# Mutating a minibinder against a Polyangium PDZ domain-containing protein

The target is a PDZ domain-containing protein from Polyangium, or possibly one domain of it.

Target sequence: MRDVECTPRWVRSRGSRWKGGTMRFIKPMTFAFVLATSSILVMPPATARADVILPSSIYALGADFDSSARPGLEGAEIRSLHFLSPLLRARIVGGGTYIAEVGDIITSVNDRRVFDHYDLATRLRGLSSGSNVKLGIVDIRSGRTVQVWVTLR

Starting binder: DPEFDLRGYSRRDLRIFLEAYDAYEAYLRSRGRRRFSLRGFARFIRERLGGSPVMERFAREMEAA

Every structure and every verdict on binding here comes from computation, not from experiment.

## Round 1: R15→E/F17→V/D22→E

All three positions lie in the binder's first helix. R15 rests against target I99, F17 against target F83, and D22 forms a salt bridge with target R89. What comes of reversing one charge, shrinking the ring to a valine and lengthening the acid?

Result: The variant is a poorer predicted binder, and the starting design stays. It cannot be placed reliably on the target, so its contacts are unknown. Less hydrophobic cover for target F83 is one possible cause, but no mutation can be singled out.

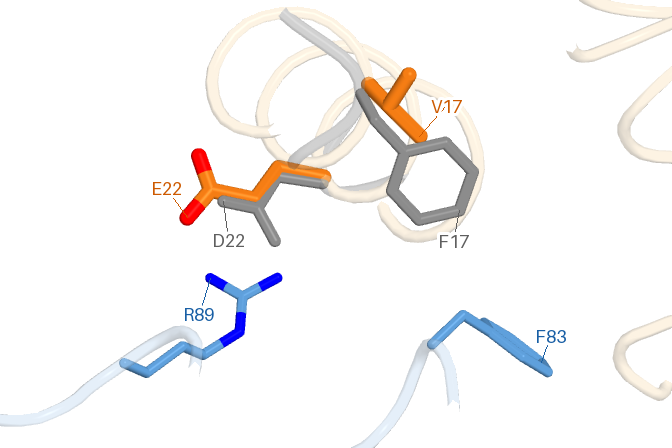
D22→E and F17→V on the earlier pose, with old side chains in gray, new ones in orange and target F83 and R89 in blue. These views use one predicted model apiece and draw its polar contacts as dashes; the discussion ignores those that don't recur across predictions.

## Round 2: S37→T/M55→L

Binder S37 sits in a loop and M55 in the third helix, and neither keeps contact with the target. Do conservative swaps here matter?

Result: Predicted affinity is about the same, and the mutations are dropped. Both new residues stay off the target. Binder L6 picks up a contact with target L88, without evident benefit.

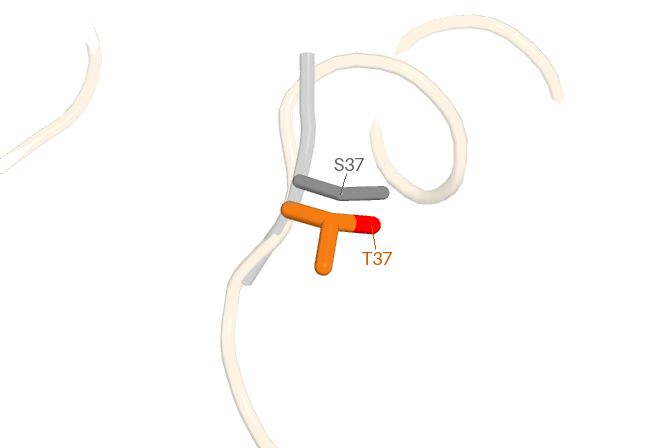
S37→T, with no target residue near enough to show.

## Round 3: D1→E/E3→N

In the binder's N-terminal loop, D1 grazes target L84 and E3 grazes target H82. What happens when the first acid grows longer and the second becomes a neutral amide?

Result: This version is predicted to bind more weakly and is set aside. It has no dependable docked position, and the faint original contacts do not explain why.

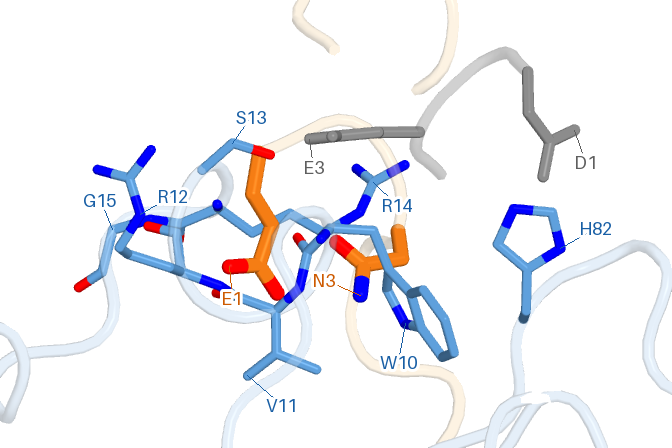
D1→E and E3→N on the earlier pose, near target H82 and the stretch from W10 to G15.

## Round 4: D5→Y/L6→F/R39→A

Further along that loop, binder D5 sits near target D64, another negative charge. L6 shares a backbone hydrogen bond with target L81 and leans on target F83. R39, in the binder's second helix, has no lasting target contact. How does the design fare with two aromatic rings and an alanine?

Result: Predicted affinity is far higher, and this becomes the best design so far. The binder shifts, with Y5 lying across target S80, L81 and H82. F6 keeps the backbone bond and touches target L81, F83 and L88. Relieving charge repulsion while covering more of the target's strand plausibly explains the gain, though this round cannot divide the credit.

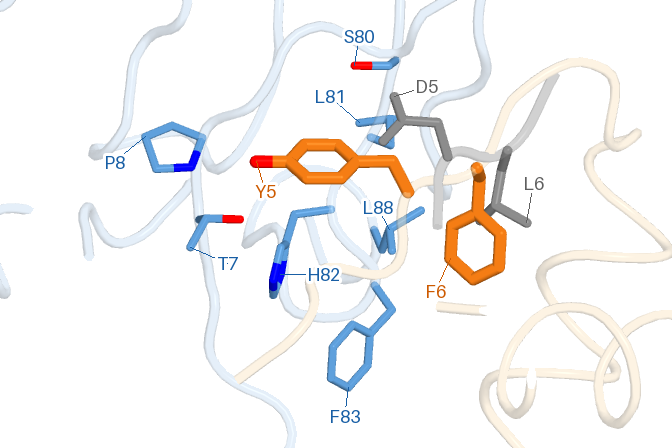
D5→Y and L6→F, with target residues including S80, L81, H82, F83 and L88.

## Round 5: E3→N/S10→T

Binder E3 now brushes target P8, R9 and H82, while S10, just before the first helix, brushes target E101. What does removing a charge from one and adding a methyl group to the other do?

Result: The variant is predicted to bind more tightly, and both mutations carry forward. The binder moves again, leaving N3 without a steady partner and T10 only skimming target E101 and R141. These contacts offer no clear reason for the gain.

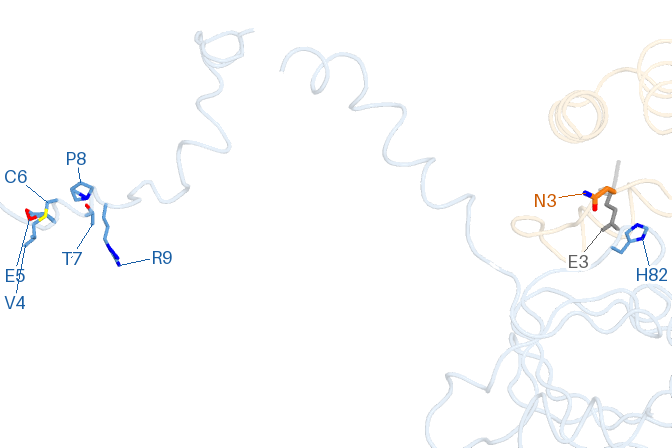
E3→N beside target H82 and the stretch from V4 to R9.

## Round 6: D1→E/G8→N

In the best design so far, D1 only just reaches target H82, and G8, in the same loop, has no regular partner. How do a longer acid and an asparagine compare?

Result: This is a better predicted binder, and it takes over as the best design so far. E1 settles against target H82 and forms a salt bridge with target R153, while N8 makes no steady contact. Glutamate's extra reach is the likely benefit. Yet D1→E and E3→N lowered predicted affinity together in round 3, so their value seems to depend on the surrounding sequence and pose.

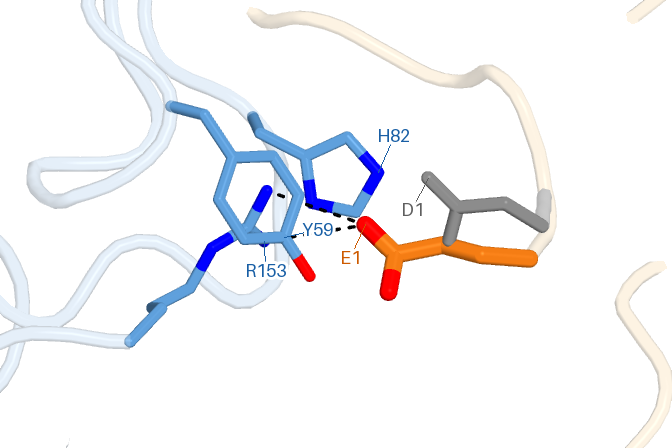
D1→E with target Y59, H82 and R153.

## Round 7: S37→T/M55→L

Binder S37 and M55 still lack stable contact with the target. Does the pair from round 2 behave differently in the updated design?

Result: Predicted binding is essentially unchanged, and the pair is not kept. The binder's position shifts, but neither T37 nor L55 joins the interface.

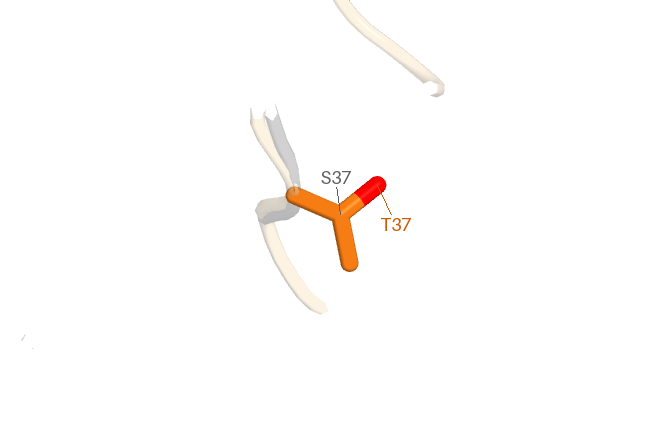
S37→T with the old binder overlaid on the new pose and no target residue in range.

## Round 8: F4→L/F6→A/R7→I

Binder F4 touches target F83 and hydrogen-bonds to it backbone to backbone. F6 bonds likewise to target L81 and contacts L81, F83 and L88, while binder R7 lies against target S80. What if all three loop residues become aliphatic?

Result: The variant is predicted to bind far worse and is discarded. No trustworthy complex emerges. Losing two rings may strip away the packing that supports the backbone pairing, although R7→I could also contribute.

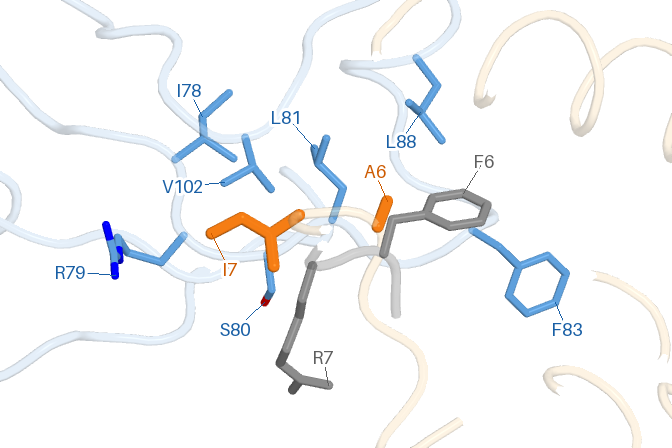
F6→A and R7→I on the earlier pose, with target residues including S80, L81, F83 and L88.

## Round 9: E1→S/Y5→R/F17→Y

Binder E1 engages target H82 and R153, Y5 covers target S80 through H82, and F17 meets target F83 from the first helix. What is the effect of a small neutral residue, a positive charge and an added hydroxyl at these sites?

Result: Predicted affinity is lower, so none of the three is kept. In a shifted pose, R5 retains the strand contacts and forms a salt bridge with target D64. Y17 adds a hydrogen bond to the backbone of target F83, and binder L14 reaches target L88. S1, however, loses both of the glutamate's partners. That loss, or the missing ring at position 5, may outweigh the new polar contacts, which must compete with water.

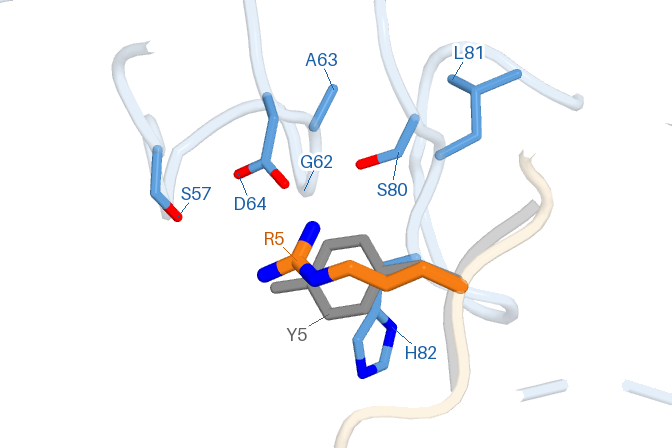
Y5→R with the old binder overlaid on the new pose, near target D64, S80, L81 and H82.

## Round 10: E1→D/D22→E

Each of these binder acids pairs with a target arginine, E1 with R153 and D22 with R89. What happens if the charges stay but the side chain lengths trade places?

Result: The swap gives a poorer predicted binder and is not adopted. The binder shifts, and neither D1 nor E22 holds a target contact. Both salt bridges appear to depend on geometry as well as charge, and a longer side chain need not fit better.

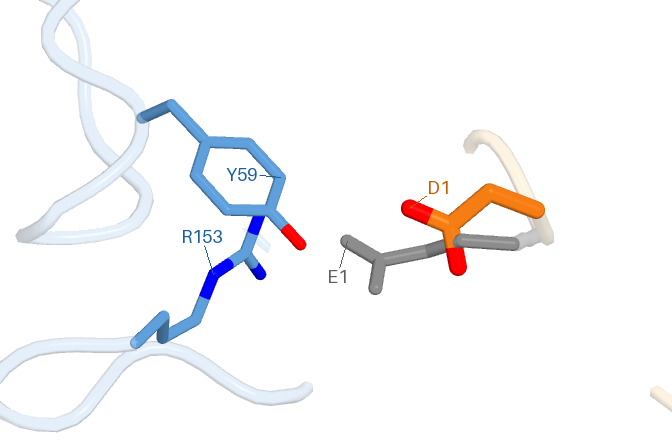
E1→D with the old binder overlaid on the new pose, beside target Y59 and R153.

## Round 11: Y5→W/F6→L

Binder Y5 lies along target S80, L81 and H82, and its neighbor F6 sits among target L81, F83 and L88. How does the loop respond to a larger ring at 5 and a return to leucine at 6?

Result: It is predicted to bind far more weakly, and Y5 and F6 stay. The variant has no reliable placement to inspect. Tryptophan may be too bulky for the tyrosine's site, but this round alone cannot separate that from the change at 6.

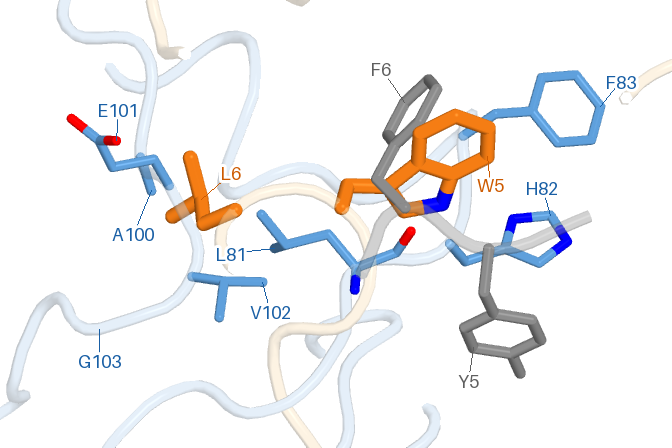
Y5→W and F6→L on the earlier pose, with target L81 to F83 and A100 to G103.

## Round 12: E1→R/F4→L/L38→A

Binder E1 pairs with target R153 and touches H82. F4 in the N-terminal loop and L38 in the second helix both press against target F83. What follows from reversing the charge and trimming both hydrophobic residues?

Result: Predicted affinity is far lower, and the best design so far stands. R1 gives up the glutamate's partners for target L84. L4 keeps both the backbone bond and the contact with target F83, but A38 no longer reaches the target. Binder F36 also loses target F83, and binder F6 stops nestling against target L81. A loosened hydrophobic cluster and a lost salt bridge probably both play a part.

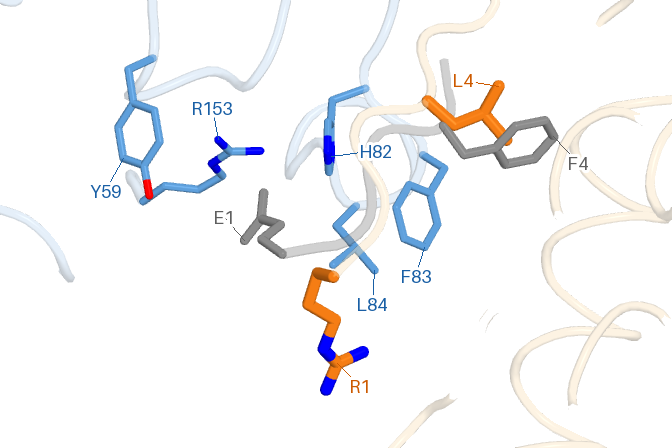
E1→R and F4→L with target Y59, H82, F83, L84 and R153.

## Round 13: F6→A/Y9→L/R11→Y

R11, in the binder's first helix, forms salt bridges with target E101, D104 and D139, and hydrogen bonds with target Y98 and the backbone of I99. In the preceding loop, Y9 lightly touches target E101, and F6 contacts target L81, F83 and L88. How does the design do with all three replaced?

Result: The variant is a far poorer predicted binder and is dropped. Its position on the target is uncertain. A neutral tyrosine is unlikely to replace arginine among those acids, but F6→A also featured in the large loss of round 8, so R11→Y cannot take sole blame.

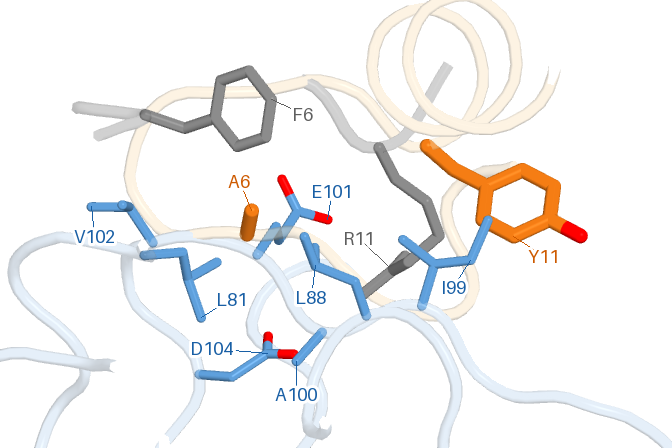
R11→Y and F6→A on the earlier pose, with target residues including L81, L88, I99, E101 and D104.

## Round 14: L28→R/R57→K

Binder L28, in the first helix, and R57, in the third, have no consistent target partners. Does adding one positive charge and exchanging another alter the prediction?

Result: The variant is predicted to bind about as well, and neither mutation is retained. R28 and K57 also stay clear of the target, which likely explains the tie.

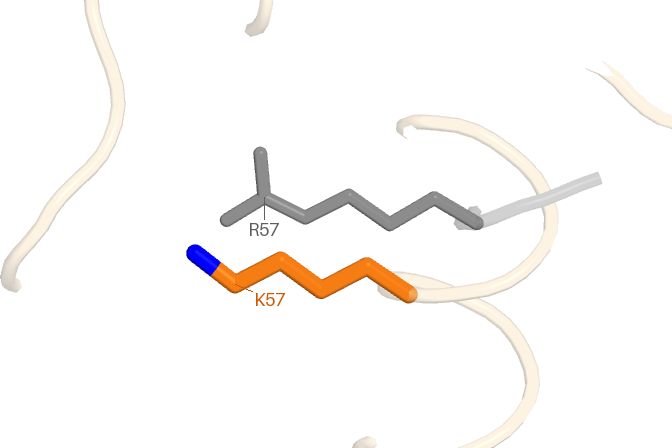
R57→K, with no target residue close enough to appear.

## Round 15: R34→P/S37→T

Binder R34 and S37 make no sustained target contact, but they share a loop with F36, which touches target F83. What do a rigid proline and a branched threonine do here?

Result: Predicted affinity holds roughly level, leaving the best design so far in place. Neither new residue engages the target, and the loop seems to accommodate both.

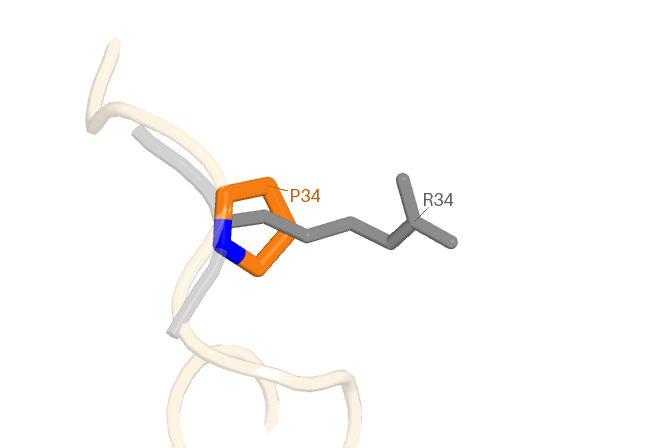
R34→P with the old binder overlaid on the new pose and no target residue nearby.

## Round 16: F6→L/R57→K

Binder F6 contacts target L81, F83 and L88, while R57 lies outside the interface. What does leucine at 6 do when Y5 is left in place?

Result: The two designs are comparable predicted binders, so F6 and R57 remain. L6 keeps the backbone bond to target L81 and the contact with F83. It covers less of the target, but binder L14 now meets target L88 and may compensate. This tolerance suggests that Y5→W drove the loss in round 11, and that D5→Y mattered more than L6→F in round 4.

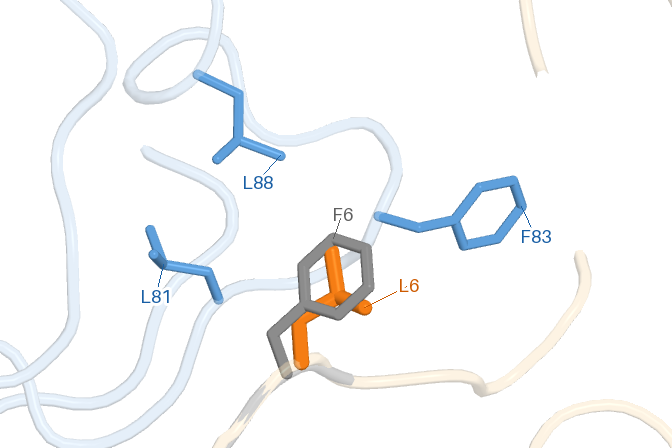
F6→L with target L81, F83 and L88.

## The final design: D1→E/E3→N/D5→Y/L6→F/G8→N/S10→T/R39→A

The best design overall carries the mutations of rounds 4, 5 and 6. It is predicted to bind far more tightly than the starting design, and its interface is modelled with confidence.

Final binder: EPNFYFRNYTRRDLRIFLEAYDAYEAYLRSRGRRRFSLAGFARFIRERLGGSPVMERFAREMEAA

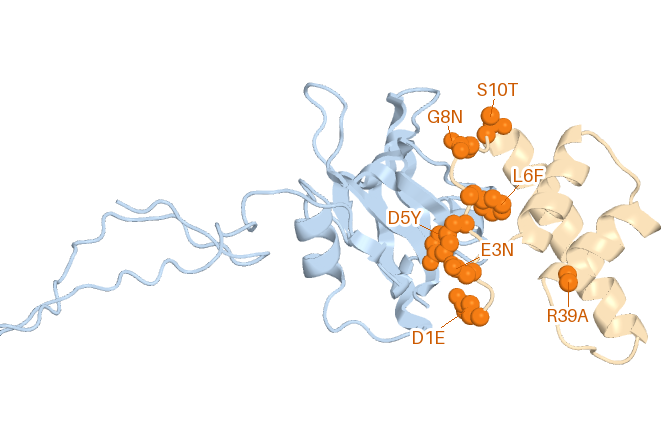
The final complex, with the target in pale blue, the binder in pale orange and side chains that differ from the start as orange spheres.

## What this target wants from a binder

The predictions favor an N-terminal loop that runs along the target's S80 to F83 segment, with binder positions 4 and 6 making backbone hydrogen bonds. Tyrosine is the preferred residue at 5, where designs with aspartate, arginine or tryptophan all do less well. Position 6 accepts phenylalanine or leucine, while both variants containing alanine there have far lower predicted affinity.

Target F83 is the hydrophobic center of the modelled interface, surrounded by binder P2, F4, F6, F17, Y21, F36 and L38. Nearby, binder L14, R15 and L18 cover target I99. The predictions favor keeping bulky side chains around F83 and caution against trimming several at once.

Around this core, the favored design pairs binder E1 with target R153, D22 with target R89, and R11 with target E101, D104 and D139. These positions were only changed alongside others, but the predictions argue for preserving both their charge and their length. Mutations confined to positions with no target contact, such as binder 28, 34, 37, 55 and 57, leave predicted affinity about where it was.